# Substitutions in a minibinder against a bacterial UTRA domain-containing protein

The target was a bacterial UTRA domain-containing protein.

Target sequence: MHKIDPNRTDLIEEFDAKPDGPHSHELALALNRLRIGPLKERFIVVCTKPRREWAVARMPLERGQPLDFIEGAVFDNADDASRKVFRLRWHAVTGQEVA

Starting binder: MTAKEIVEKYFPKLLEAIKNDDDDKIEELYNELIKEIYFYAEEKGDYSVLRIVDLGLDYMFYYLYSIGDPEEAKEKAVEALKEILERVN

All structures and effects on binding were computed, not measured.

1. The first mutant, D23->W + R51->H, altered helices 2 and 3 of the starting binder, which could not be placed reliably on the target. The pair appeared to impair predicted binding, so the starting binder remained the parent. The mutant had no reliable placement either, leaving no contacts to explain the result.

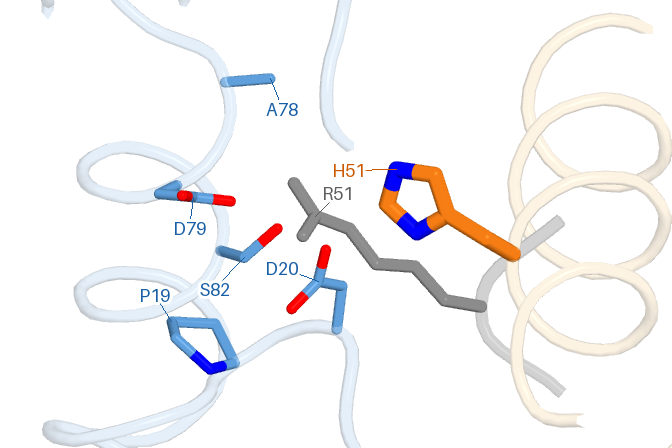
R51->H near target P19, D20, A78, D79 and S82, with the old side chain gray, the new one orange and target residues blue. Here and below, any dashes link polar atoms that lie close in one sampled model; the text goes by what most predictions agree on, which may be fewer bonds.

2. Y47->W + F61->L changed two helix 3 residues whose contacts were likewise unknown. This mutant was predicted to be the stronger binder and became the parent. It docked in a defined way, with W47 against target P22, H23 and A28, and L61 against target L39 and M59. Packing at two separate patches may have anchored the helix, though neither substitution was tested alone.

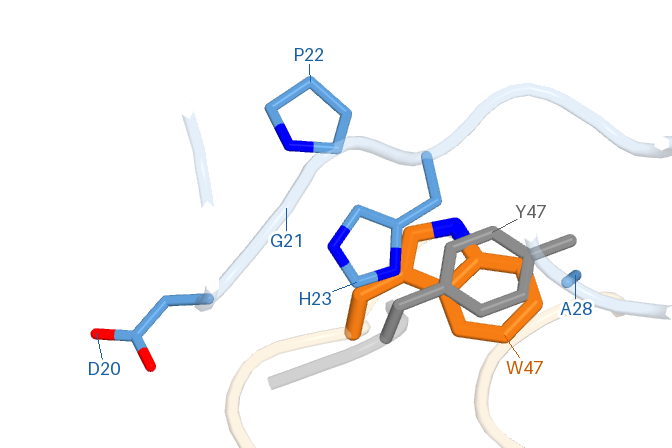
Y47->W beside target D20, G21, P22, H23 and A28.

3. Y59->Q replaced a helix 3 tyrosine that lay against target V46 and C47 and hydrogen-bonded to target W54. The mutant won on predicted affinity and was carried forward. Q59 still touched target C47 and now hydrogen-bonded to its backbone, suggesting that a slim amide suited this strand better than a ring.

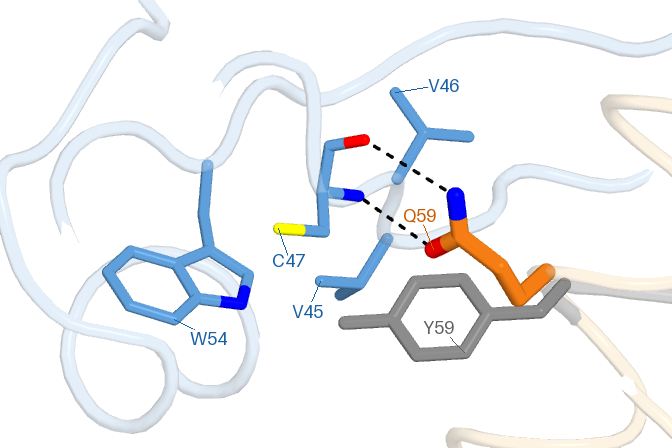
Y59->Q beside target V45, V46, C47 and W54.

4. D21->G + R51->A removed two charges. Loop residue D21 had formed a salt bridge with target R63, while R51 had paired with target D20 and D79 and hydrogen-bonded to target S82 and the A78 backbone. The substitutions sharply reduced modelled binding and were discarded. No dependable docking remained, plausibly because salt bridges at two sites had gone at once.

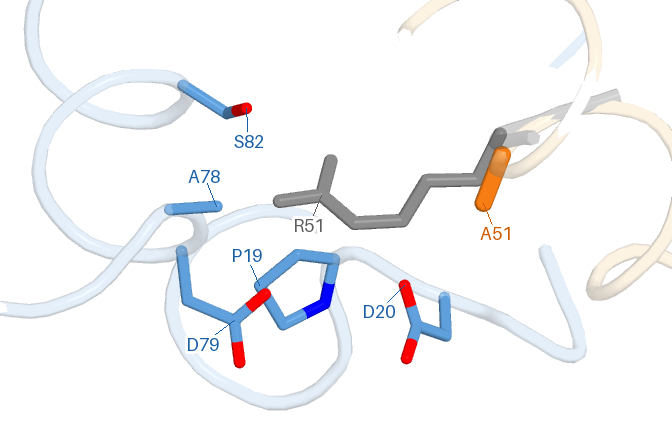
R51->A laid onto the parent's pose, near target P19, D20, A78, D79 and S82.

5. I26->V + Y38->G shortened two helix 2 residues: I26 had grazed target L39 and R63, and Y38 had rested on target A28 and N32. The pair appeared to improve predicted binding and was kept. V26 only brushed target L39, and G38 target N32, but binder E42 gained packing with target H25, and W47 with target G21. Removing bulk may have let these neighbors settle closer.

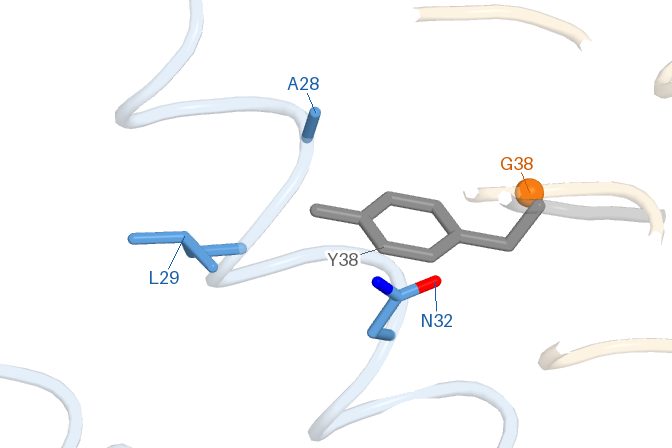
Y38->G beside target A28, L29 and N32.

6. I34->W enlarged a helix 2 residue that leaned on target R35. The mutant was computed to be the weaker binder, and I34 stayed. W34 still met target R35, but binder R51 lost its hydrogen bond to the target A78 backbone while gaining contact with P19, and binder Q59 lost its packing with target C47. The large indole probably disturbed the seating of helix 3.

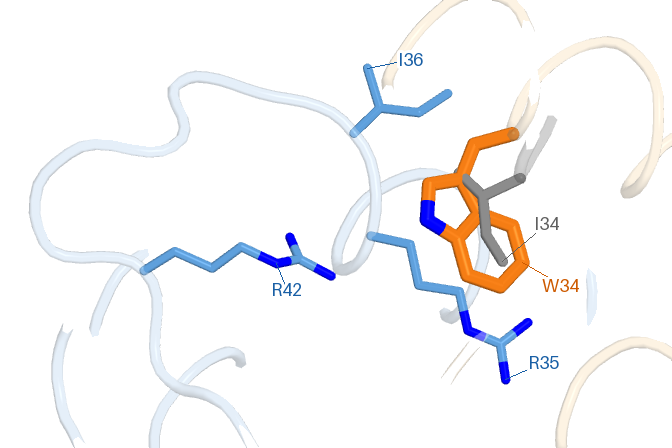
I34->W beside target R35, I36 and R42.

7. Y30->F + Y62->W exchanged a helix 2 tyrosine touching target L39 and a helix 3 tyrosine touching target V46, L67 and F69. The mutant beat the parent on predicted affinity and replaced it. F30 reached target R42 as well as L39, W62 retained target V46 and L67, and binder D58 gained a salt bridge with target R42. The new rings may have fitted these largely nonpolar patches better, although their contributions could not be separated.

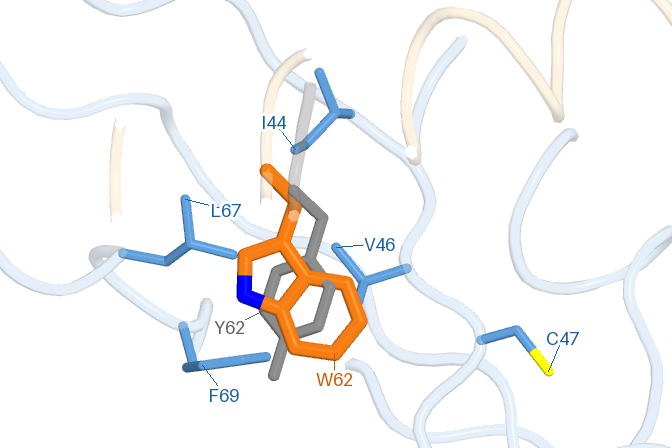
Y62->W beside target I44, V46, C47, L67 and F69.

8. E42->N + G68->T altered a helix 2 glutamate, which hydrogen-bonded to target H25 and lay against H25 and A28, and a loop glycine that skimmed target G64. Together they reduced computed binding and were dropped. N42 kept only target A28, T68 added no contact, and binder R51 lost its hydrogen bond to target S82. Asparagine was probably too short to reach the histidine.

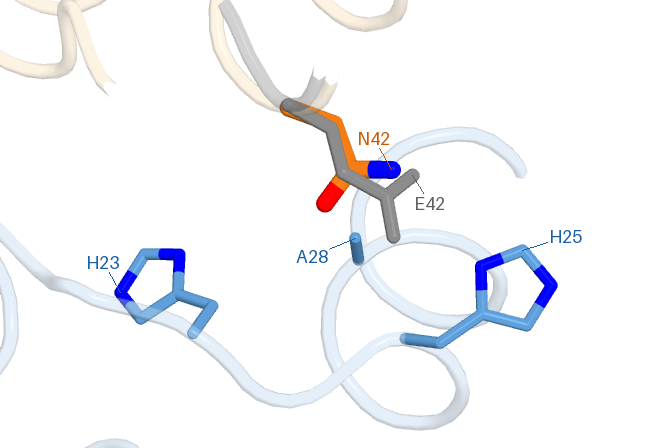
E42->N beside target H23, H25 and A28.

9. E42->S + W62->L shrank the same glutamate and the tryptophan covering target V46 and L67. The pair appeared to impair predicted binding severely, and the parent stood. The binder shifted, bringing S42 to target L29 and L62 to target I44, while W47 left target P22 and H23. The smaller side chains seemed unable to maintain the earlier alignment.

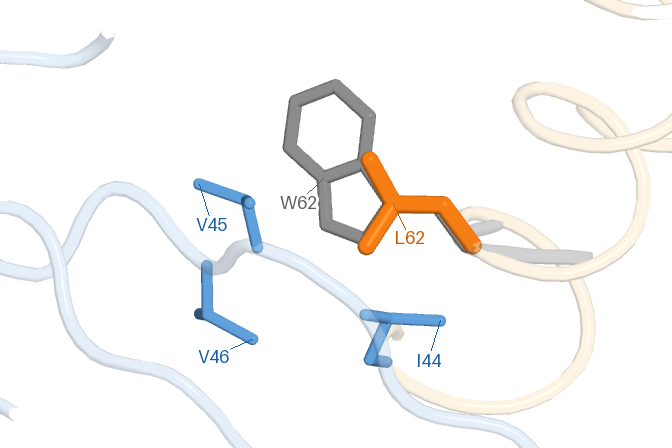
W62->L near target I44, V45 and V46, with the parent laid onto the new pose.

10. R51->N + I67->E replaced the arginine engaging target D20, A78, D79 and S82, and a loop residue lightly touching target G64. The mutant was predicted to bind more weakly and was set aside. The binder moved: E67 met target P66, N51 had no lasting partner, and E42 left target H25 and A28. A short, neutral amide presumably could not replace arginine at an acidic site.

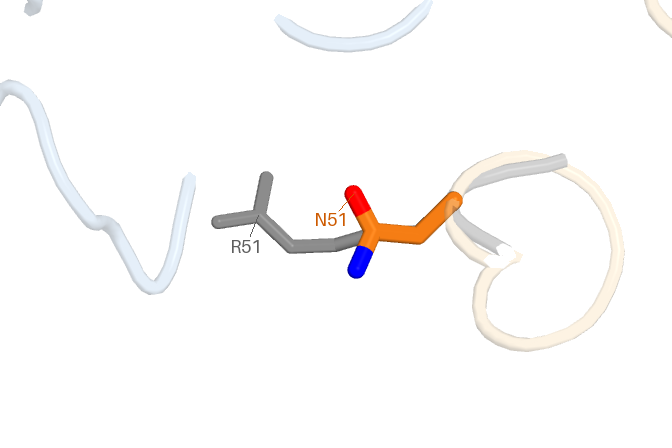
R51->N with the parent laid onto the new pose and no target residue close enough to draw.

11. S66->F changed a serine at the end of helix 3 that touched target L67 and hydrogen-bonded to the backbone of target Q65 and L67. The mutant lost heavily on predicted affinity, so S66 was retained. F66 still lay against target L67 but made neither hydrogen bond. A bulky ring without a hydroxyl was probably a poor match for this exposed backbone.

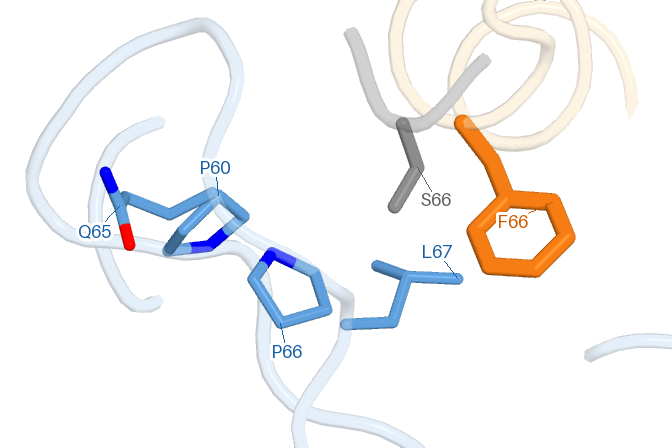
S66->F beside target P60, Q65, P66 and L67.

12. N31->W + E42->V altered two polar residues of helix 2. N31 had nestled against target I36 and G37, bonding to the G37 backbone, and E42 had bonded to target H25. The pair greatly reduced modelled binding and was rejected. The mutant could not be docked with confidence, perhaps because both hydrogen bonds were lost and tryptophan crowded the target loop.

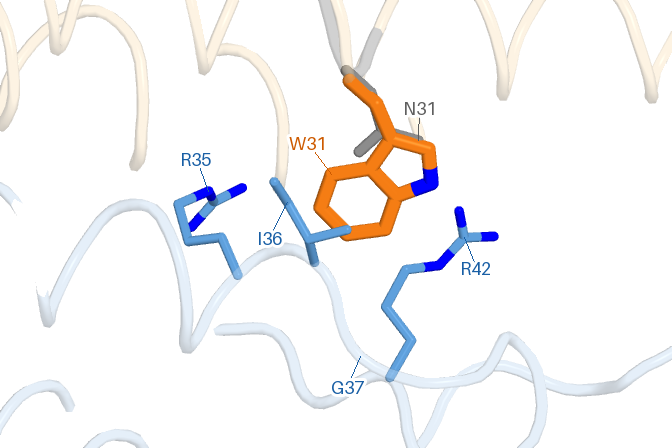
N31->W beside target R35, I36, G37 and R42.

13. D21->L + L61->K replaced the aspartate paired with target R63 and the leucine contacting target L39 and M59. Predicted binding appeared far poorer, and neither substitution was kept. L21 touched target R63 without a salt bridge, K61 merely grazed target I44 and M59, and binder E27 left target P38 and L39 to pair with R42. Removing a matched charge and adding one at a hydrophobic patch could both have hurt.

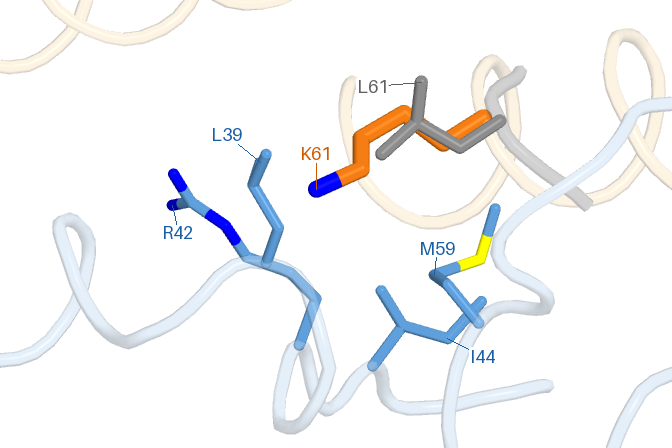
L61->K beside target L39, R42, I44 and M59.

14. F39->L trimmed a helix 2 residue that only brushed target L29 and N32. The mutant was computed to be much the weaker binder, so F39 stayed. L39 of the binder made no persistent target contact. So small a change in contacts did not explain so large a loss.

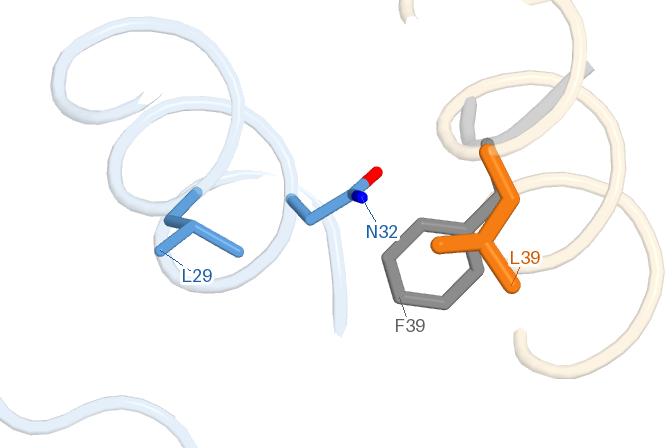
F39->L beside target L29 and N32.

15. G38->Y + L55->F enlarged a glycine that skimmed target N32 and R35 and a helix 3 leucine resting on target V45. The mutant lost to the parent on predicted affinity and was discarded. Y38 reached target L31, N32 and R35, and F55 added target W54 and A78, but binder E42, L50 and R51 each lost packing. The rings may have gained their contacts at their neighbors' expense.

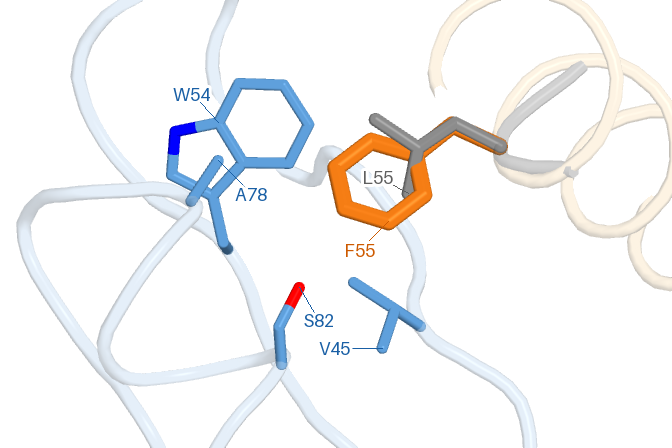
L55->F beside target V45, W54, A78 and S82.

16. D54->Q + Y65->D changed two helix 3 residues. D54 had lightly touched target R35 and R42, while Y65 had lain against target M59 and R63 and shared a backbone hydrogen bond with target G64. The pair cut computed binding sharply and was not kept. No reliable placement emerged; losing an acid near arginines, losing aromatic packing, or both might have been responsible.

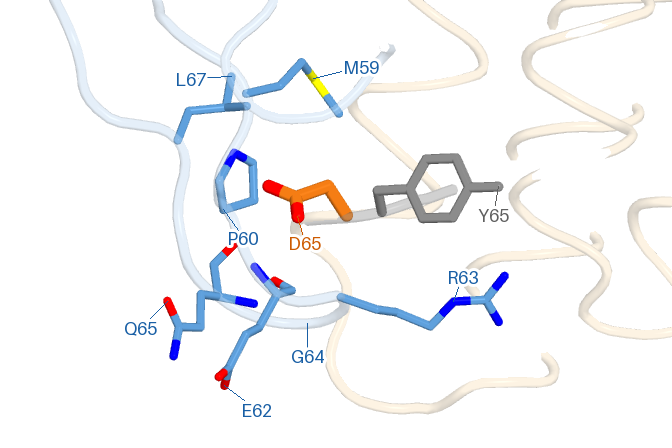
Y65->D laid onto the parent's pose, near target M59, P60, E62, R63 and G64.

17. V26->L lengthened a side chain that scarcely reached target L39. It appeared to improve predicted binding, and the mutant became the parent. L26 now packed against target L39, probably because leucine branches farther from the backbone than valine or isoleucine. Binder I34 gained contacts with target R35 and I36, and L50 with target L31, although binder R51 and S66 gave up some hydrogen bonding.

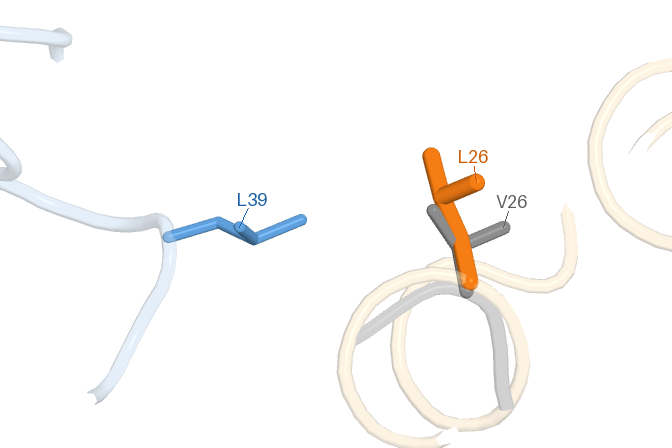
V26->L beside target L39.

18. D54->F replaced an aspartate that now formed a salt bridge with target R35. The mutant was predicted to be a far weaker binder, and D54 remained. F54 lay against target R35, but the contacts just gained by binder I34 and L50 disappeared. This arginine seemed better served by a small counter-charge than by a ring.

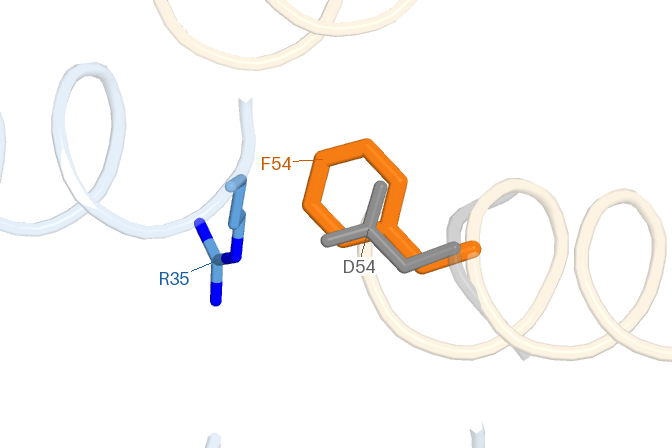
D54->F beside target R35.

19. D23->Y + Y65->Q changed an aspartate paired with target R63 and the tyrosine spanning target M59, P60, E62 and R63. The mutant fell far behind on predicted affinity and was dropped. Y23 touched target R63, but neither it nor binder D21 formed a salt bridge there. Binder Q65 met target M59, P60 and L67 and bonded to the backbone of target R63 and Q65. These bonds apparently could not offset the lost charge pairing and aromatic surface.

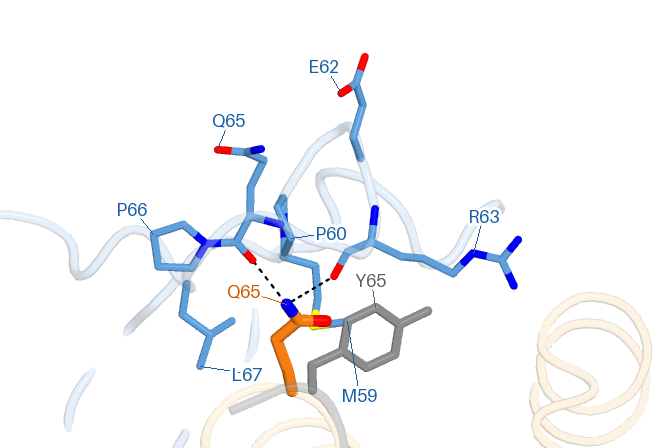
Y65->Q beside target M59, P60, E62, R63, Q65 and L67.

The best design was mutant 17, carrying I26->L + Y30->F + Y38->G + Y47->W + Y59->Q + F61->L + Y62->W. It was predicted to bind far better than the starting binder, through a confidently modelled interface.

Final binder: MTAKEIVEKYFPKLLEAIKNDDDDKLEELFNELIKEIGFYAEEKGDWSVLRIVDLGLDQMLWYLYSIGDPEEAKEKAVEALKEILERVN

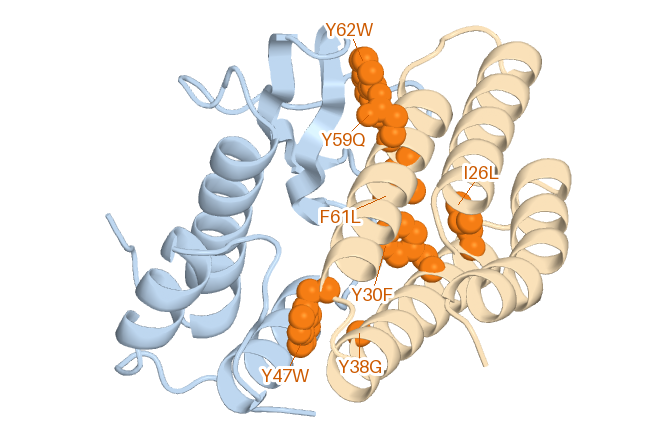
The final complex, with the target pale blue, the binder pale orange and side chains differing from the start as orange spheres.

The predictions favored hydrophobic packing from helices 2 and 3: binder L26, F30 and L61 around target L39, W47 on the target loop at P22, W62 on target V46 and L67, and Y65 on target M59 and P60. They also favored complementary charges, with binder D21 and D23 facing target R63, D54 facing target R35, D58 facing target R42 and R89, and R51 facing target D79. Near exposed target backbone they preferred modest polar side chains, as in binder N31, Q59 and S66, while the longer E42 reached target H25. Several of these preferences rested on paired substitutions or contacts alone.

Single substitutions argued most directly for glutamine at binder position 59 and leucine at 26, and against large rings at 34, 54 and 66 or trimming F39 to leucine. Paired ones cautioned against removing salt bridges, shortening E42 or placing a charge at 61.